# Substitutions in a nanobody against a bacterial DUF2924 domain-containing protein

The surface covered by the nanobody (VHH) lay mostly on the C-terminal helix and tail of the target, a bacterial DUF2924 domain-containing protein, and extended to a helix and loop nearer the N-terminus. It combined hydrophobic side chains with charged groups and exposed backbone.

Target sequence: MQIEIDFDVFKALTARRRSEAHNYNDVLREMLDLEKAVSDRVQGALSASGSTASGRGFPLRGGDLPNGTDLRASYKGEQFRAKIREGRWYDEQEREHSSPSAAASAISGTNVNGLRFWHARRPGDDEWLRLDILLAMPS

Starting binder sequence: QLQLVESGGGLVQAGGSLRLSCTASGSTYDMGWFRQGPGKEREFVAVIRGIGGRIYYVDSVKGRFTISRDNAKNTLYLQMNSLKSEDTAVYYCAAKSLANRRRIYWGKGTRVTVSS

Folding the sequences together gives this model.
Amino acid sequence: MQIEIDFDVFKALTARRRSEAHNYNDVLREMLDLEKAVSDRVQGALSASGSTASGRGFPLRGGDLPNGTDLRASYKGEQFRAKIREGRWYDEQEREHSSPSAAASAISGTNVNGLRFWHARRPGDDEWLRLDILLAMPS
Amino acid sequence: QLQLVESGGGLVQAGGSLRLSCTASGSTYDMGWFRQGPGKEREFVAVIRGIGGRIYYVDSVKGRFTISRDNAKNTLYLQMNSLKSEDTAVYYCAAKSLANRRRIYWGKGTRVTVSS
């Protein structure tokens, strides 16, 4: 199956490719929010190889937080910060956390919904957004 | 840049229905509805993601609310059936423009009041 596209479309699609292995069909499937059954099998293989691309962000249900994303939260009058670096979530003491809720519980000492606890601002974004709002519209 | 104009809010009795509309001034990517009830934080209601249009709902509205989009008219809809008093809120349309997906644009909101 083939479709014709003009050069401006081709250039835009090419700019969205992360690698030669990330083909145009992969780009289109991501833009159209289609299920990635093949991607799940490839993801398993990449994990086995131990490869984590430096441009990949922190994985979450519903989408990745890009590297360079700043996070902040207020709790009992104090402000707390975190940052996504090298695909990992680091707090102000450079401790790594496995999820937004784990990072929030480390602050509060109780179970909390990390997606409502944290606000995030991705590189280039204009505003801080509560994490659940950002993830509802991640693209 | 991107402007969103909501309509369709109003006063309705419990068990009733309303249809909200949101017209965007240009082509959009993700579009969705959020709401803020009295004394509550703004919460997610429903979203259509991307051009392909995968749909997600918050659990409390599943089976009662239906989100849809007419891409030709840049218009998002929310059909709200079997309304309950806890659905009382200001409903906000949110969208990303196709040209700039790094920012969420918000409408001014439309008030929905569900009376018993």
């Amino acid at each position: 199956m083939q479709i014709e596209i003009d050069f401006d479309v081709f250039k835009a699609l090419t700019a969205r490719r992360r690698s030669e292995a990330h083909n145009y069909n992969d780009v289109l499937r991501e833009m159209l929010d289609l299920e990635k059954a093949v991607s799940d099998r490839v993801q398993g293989a990449l994990s086995a190889s131990g490869s984590t691309a430096s441009g990949r962000g922190f994985p979450l249900r519903g989408g990745d937080l890009p590297n360079g994303t700043d996070l902040r939260a207020s709790y009992k009058g104090e402000q707390f910060r975190a940052k996504i670096r090298e695909g990992r979530w680091y707090d102000e003491q450079e401790r790594e956390h496995s999820s937004p809720s784990a990072a929030a519980s480390a602050i509060s000492g109780t179970n909390v919904n990390g997606l409502r606890f944290w606000h995030a601002r991705r590189p280039g974004d204009d505003e801080w957004l509560r994490l659940d709002i950002l993830l509802a519209m991640p693209s | 840049q991107l402007q969103l104009v909501e309509s369709g809010g109003g006063l309705v009795q419990a068990g009733g229905s309303l249809r909200l509309s949101c017209t965007a001034s240009g082509s959009t990517y993700d579009m969705g509805w959020f709401r803020q009830g009295p004394g509550k934080e703004r919460e997610f209601v429903a979203v259509i993601r991307g051009i392909g249009g995968r749909i997600y709902y918050v659990d409390s509205v599943k089976g009662r609310f239906t989100i849809s989009r007419d891409n030709a008219k840049n218009t998002l809809y929310l059909q709200m059936n079997s309304l309950k008093s806890e659905d009382t809120a200001v409903y906000y349309c949110a969208a990303k423009s196709l040209a700039n997906r790094r920012r969420i644009y918000w409408g001014k909101g439309t008030r929905v009041t569900v009376s018993s």

Residues were numbered sequentially along each chain, without an antibody numbering scheme. At the start, binder residues F34, F44, I104 and W106 covered a hydrophobic patch formed by target L129, I133, A136 and M137. Binder E41 and E43 made salt bridges with target R130 and R116, respectively. All structures and binding changes were computed by a predictive model, and none was measured.

## 1. R102G

The first mutant removed the side chain of binder R102, which grazed target G124, D125 and D126. Following R102G, the target was predicted to be bound less well than by the starting design, which remained the running best. The mutant could not be placed reliably on the target. Losing a positive charge beside an acidic loop may have mattered.

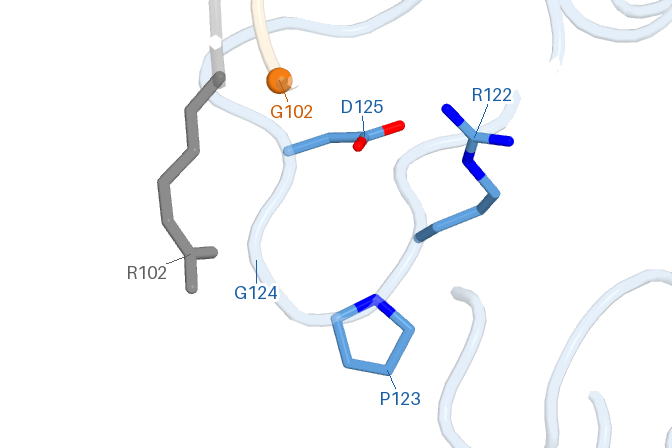
R102G near target R122, G124 and D125, with the old side chain in gray, the new residue in orange and target residues in blue. Dashes in these pictures mark polar contacts in a single prediction; the text goes by what most predictions agree on, which may be fewer bonds.

## 2. A94M

Binder A94, which rested against target M137, was changed to methionine. Introducing A94M sharply lowered predicted affinity. No dependable binding geometry emerged. The methyl group of alanine probably fitted a space against target M137 that could not take a longer side chain.

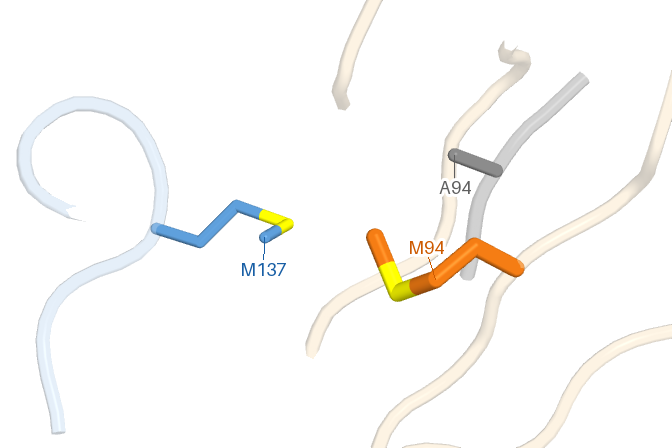
A94M beside target M137.

## 3. R49K

Lysine replaced binder R49, which hydrogen-bonded to the backbone of target L135 and A136 and lay against P138. The R49K mutant's predicted affinity sank far below that of the running best, and its position on the target was uncertain. Because lysine kept the charge, the loss suggested a need for arginine's reach or its branched array of hydrogen-bond donors.

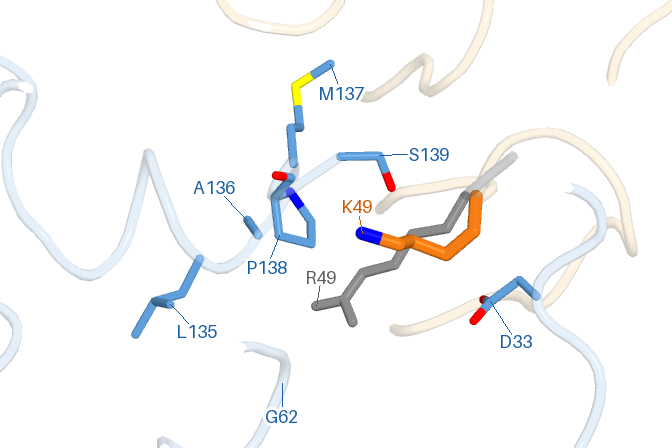
R49K laid onto the earlier design's pose, with target D33, L135, A136 and P138.

## 4. D30G

Binder D30, in contact with target M137, became glycine. The computed verdict on D30G was much weaker binding. The model found no convincing arrangement of the complex. Removing the side chain may have cost the contact with the target's tail and loosened the binder loop.

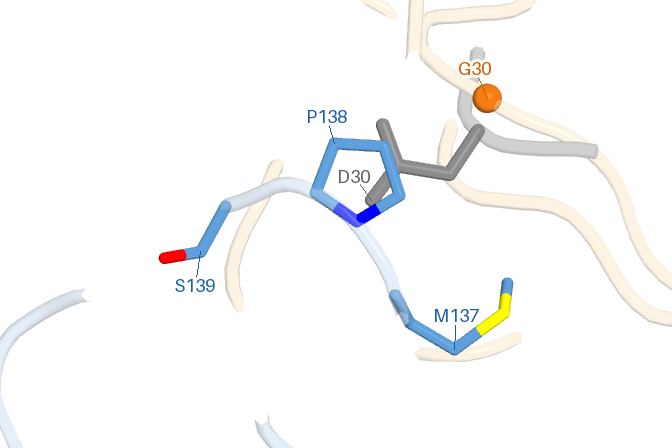
D30G beside target M137, P138 and S139.

## 5. Y56T

Threonine replaced binder Y56, which only brushed target D33. Following Y56T, the target was predicted to be bound about as well as by the running best, and the substitution was not kept. T56 made no persistent contact, and binder R54 lost its packing against target D33. Neither that contact nor the aromatic ring appeared to contribute much.

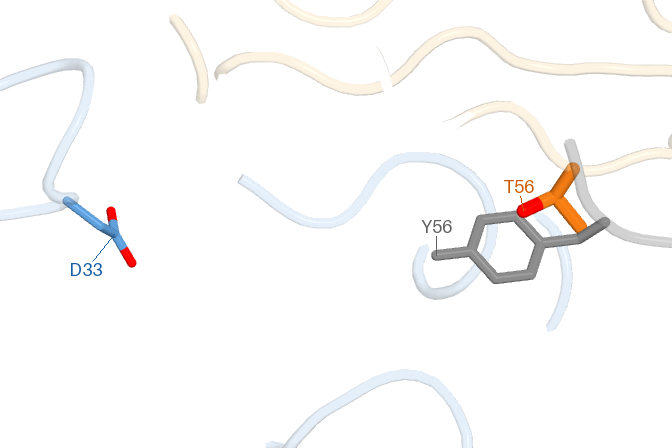
Y56T with target D33.

## 6. R49G

Glycine at binder position 49 removed the arginine side chain that reached target L135, A136 and P138. Introducing R49G greatly reduced predicted affinity. The complex was left poorly defined, consistent with arginine's hydrogen bonds anchoring the binder at the end of the target helix.

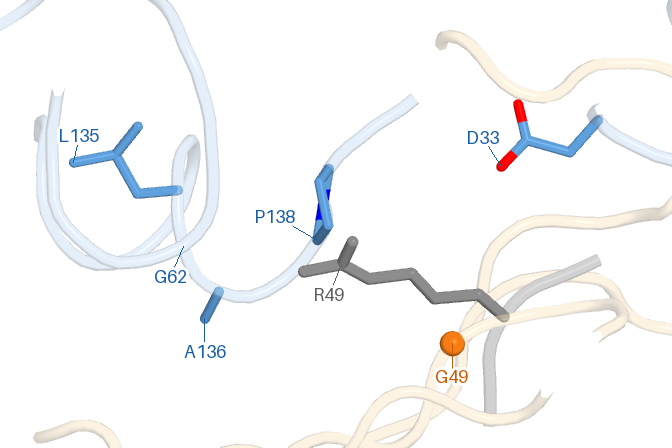
R49G with target D33, L135, A136 and P138.

## 7. I51Y

Binder I51, which sat against target L32, was changed to tyrosine. The I51Y mutant's predicted affinity stayed roughly level, so the starting design remained the running best.

Y51 still met target L32, suggesting that either bulky side chain could cover it. Elsewhere, binder Y29 gained contact with target D33, and binder R102 with target D125. Binder R101 hydrogen-bonded to the backbone of target M31 and was no longer close to target R16, while binder R54 left target D33. Together these changes brought no clear benefit.

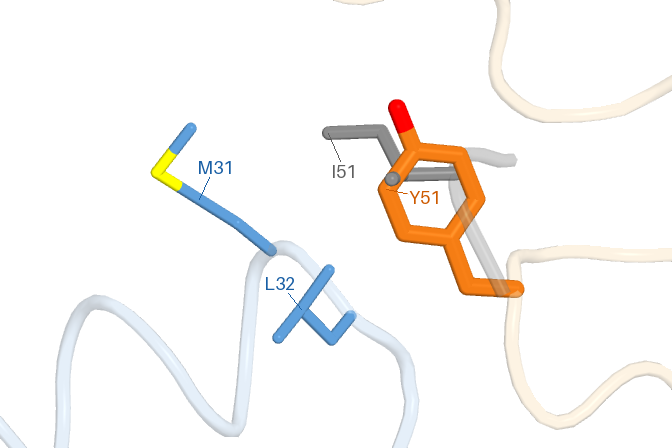
I51Y beside target M31 and L32.

## 8. Y29N

Asparagine replaced binder Y29, which hydrogen-bonded to the backbone of target M31 and lay against M31 and S139. The computed verdict on Y29N was improved binding, and this mutant became the running best.

N29 itself only skimmed target S139. However, binder D30 gained a hydrogen bond to the S139 backbone, and binder R49 and R102 gained contacts with target D33 and D125, respectively. The smaller side chain may have let its neighbors settle around the target's tail.

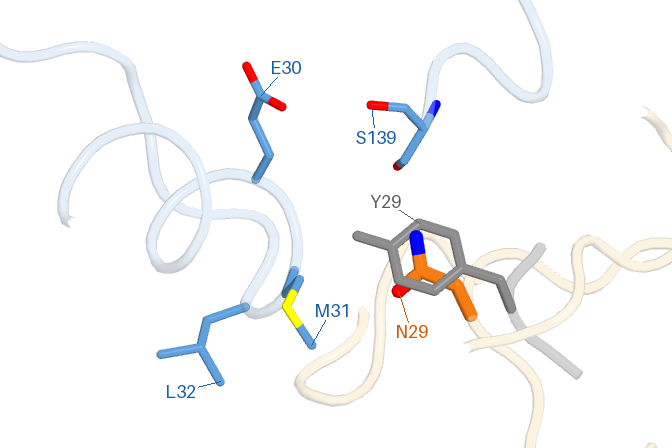
Y29N with target E30, M31, L32 and S139.

## 9. G52F

Binder G52, in marginal contact with target M31 and L32, became phenylalanine. Following G52F, the target was predicted to be bound better than by the running best, and the substitution was carried forward with Y29N.

F52 had no consistent target contact in this model, so direct packing did not explain the gain. Binder R49 and R54 lost contact with target D33. Binder R101 was no longer near target R16, which may have eased repulsion between their positive charges.

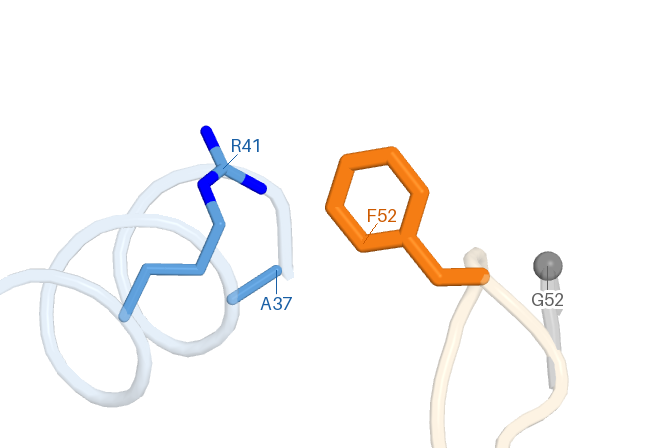
G52F with target A37 and R41, the earlier binder laid onto the new pose.

## 10. D30N

Asparagine replaced binder D30, which now lay against target M137 and S139, hydrogen-bonded to the backbone and side chain of S139, and sat near target D33. Introducing D30N lowered predicted affinity steeply. No trustworthy placement was found. Asparagine kept the size and removed a negative charge near another, so the loss suggested that the carboxylate's hydrogen bonds outweighed any repulsion.

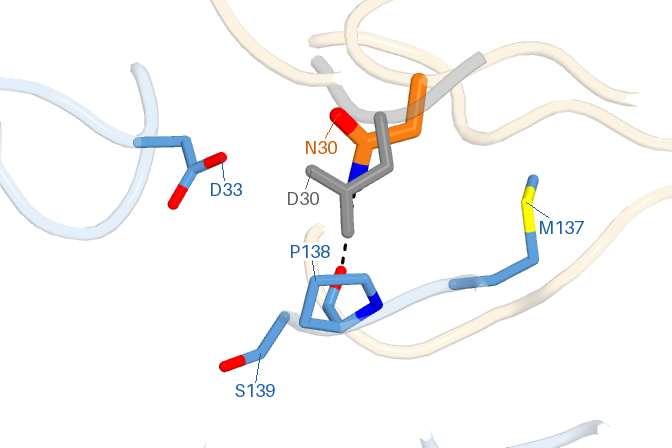
D30N with target D33, M137, P138 and S139.

## 11. R102F

Binder R102, which rested on target D126 and shared a backbone-to-backbone hydrogen bond with it, became phenylalanine. The R102F mutant's predicted affinity fell far below that of the running best. Its binding mode was unresolved. A rigid, uncharged ring was probably a poor partner for this acidic loop.

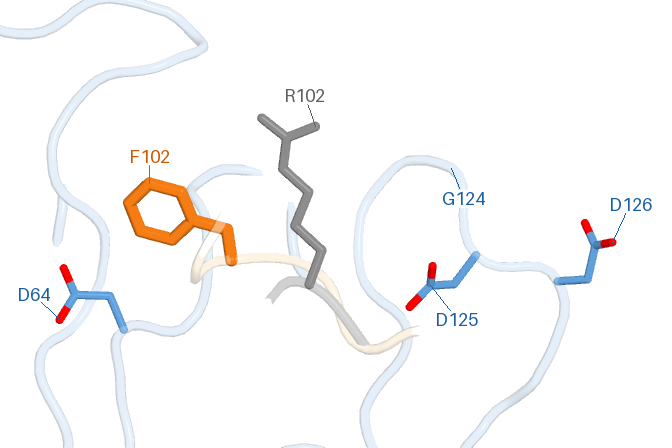
R102F with target D64, G124, D125 and D126.

## 12. R102Y

Tyrosine was next substituted for binder R102, at the same contact with target D126. The computed verdict on R102Y was much worse binding. The model could not position the mutant with confidence. Adding a hydroxyl to the ring apparently did not make up for arginine's charge and flexible reach.

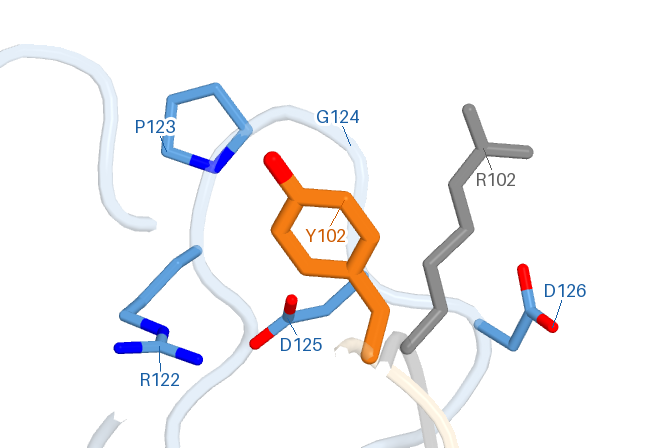
R102Y laid onto the earlier design's pose, with target R122, G124, D125 and D126.

## 13. D30H

Histidine replaced binder D30, the hydrogen-bond partner of target S139. Following D30H, the target was predicted to be bound far more weakly than by the running best. The geometry of the complex was uncertain. Together with glycine and asparagine, histidine pointed to a need for a short, negatively charged side chain here.

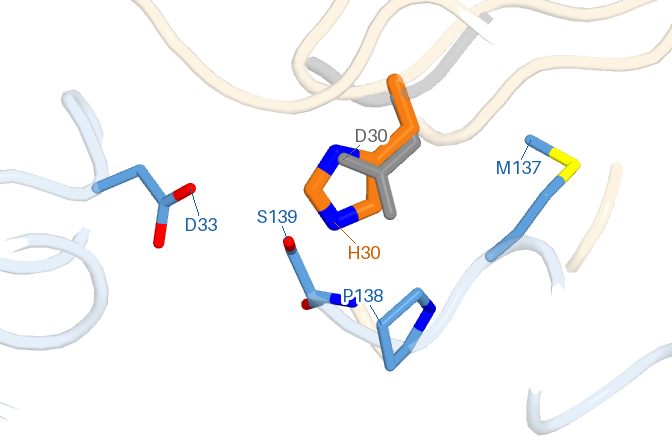
D30H laid onto the earlier design's pose, with target D33, M137, P138 and S139.

## 14. R49H

Binder R49, still hydrogen-bonded to the backbone of target L135 and A136 and touching A136 and P138, became histidine. Introducing R49H caused a large drop in predicted affinity. No reliable complex was obtained. The shorter, mostly neutral ring probably could not engage the backbone carbonyls as arginine had.

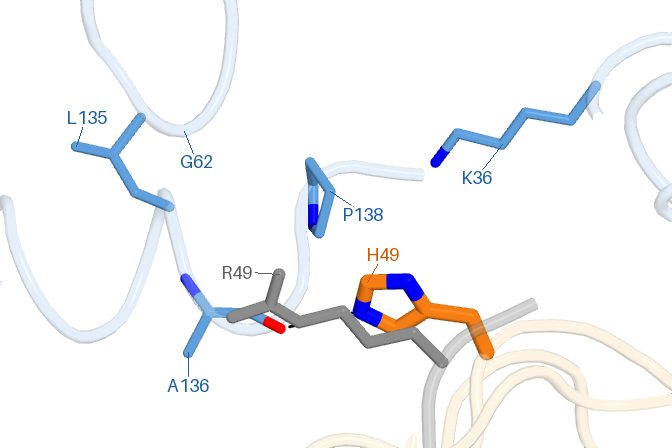
R49H with target K36, L135, A136 and P138.

## 15. R101N

Asparagine replaced binder R101, which hydrogen-bonded to the backbone of target E30, formed a salt bridge with D33 and touched S139. The R101N mutant's predicted affinity rose above that of the running best, and the substitution was kept alongside Y29N and G52F.

The binder shifted on the target. N101 retained contact with target S139, hydrogen-bonded to the backbone of P138 and bonded through its own backbone to R122. Binder R49 took over the salt bridge with target D33 and binder N29 settled against target S139, while binder F34 lost contact with target A136. A compact polar residue may have fitted the tail better while freeing target D33 for binder R49.

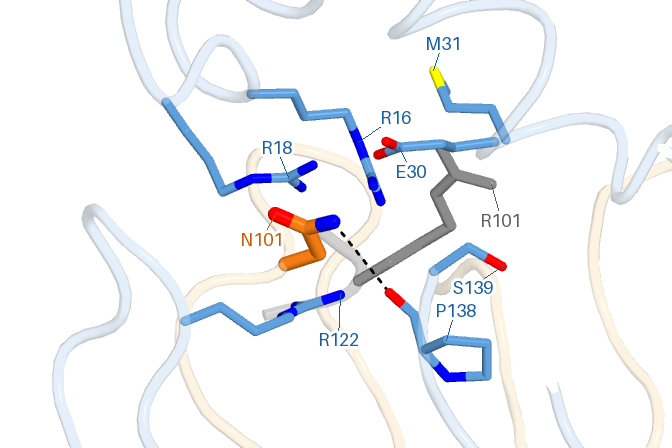
R101N with target E30, M31, R122, P138 and S139.

## 16. R49N

Binder R49, now paired with target D33, hydrogen-bonded to the L135 backbone and lying against P138, became asparagine. The computed verdict on R49N was far weaker binding.

N49 made only a hydrogen bond to the backbone of target A136. Binder N29 lost its packing against target S139, and binder N101 lost its hydrogen bonds to target R122 and P138. Asparagine was probably too short to span the helix end and target D33, and the disturbance appeared to spread along the tail.

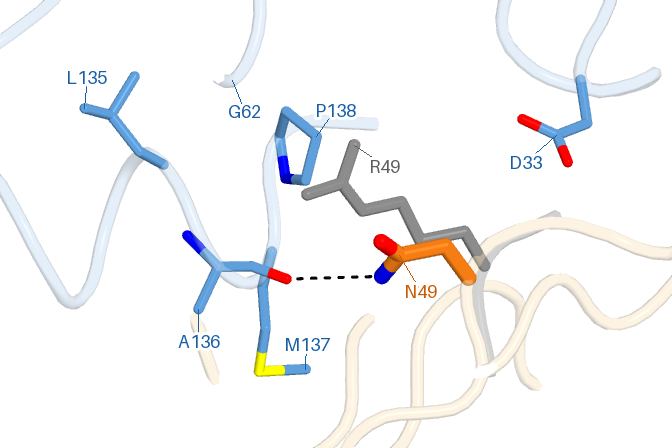
R49N with target D33, L135, A136, M137 and P138.

## The final design and the target's preferences

The best design carried Y29N, G52F and R101N. It was predicted to bind far better than the starting design, with a confidently modelled interface.

Final binder sequence: QLQLVESGGGLVQAGGSLRLSCTASGSTNDMGWFRQGPGKEREFVAVIRGIFGRIYYVDSVKGRFTISRDNAKNTLYLQMNSLKSEDTAVYYCAAKSLANNRRIYWGKGTRVTVSS

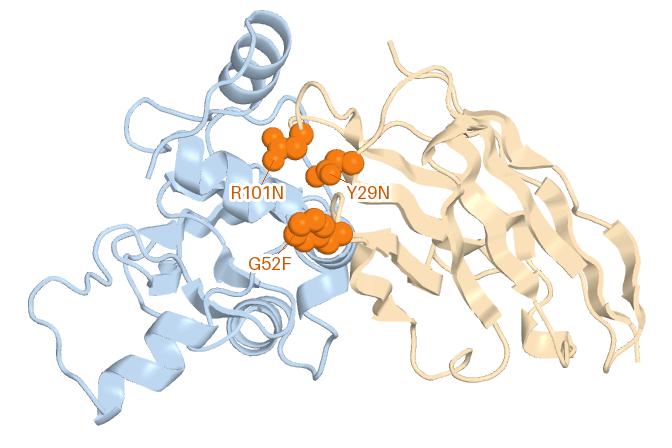
The final complex, with the target in pale blue, the binder in pale orange and the side chains changed by Y29N, G52F and R101N as orange spheres.

The predictions favored a binder that covered the hydrophobic patch and surrounded it with specific polar contacts. Binder F34, F44, A94, I104 and W106 covered target L129, I133, A136 and M137, while binder E41 and E43 paired with target R130 and R116. Of these positions only 94 was varied, and it appeared to need a small side chain.

Three charged binder residues resisted every substitution tried. Arginine was favored at 49, reaching the helix-end backbone and target D33, and aspartate at 30, hydrogen-bonding to target S139. Arginine was also favored at 102, where it joined binder R103 against the acidic target loop containing D126 and E127.

Beside the target's tail, the predictions preferred compact, polar asparagine at binder positions 29 and 101. Phenylalanine was preferred at 52 and touched target L32 in the final model, although that contact was not established when it was introduced. Positions 51 and 56 each tolerated the substitution tried. The predictions argued against adding bulk at 94, removing the charge at 30 or 102, or replacing R49, even with lysine.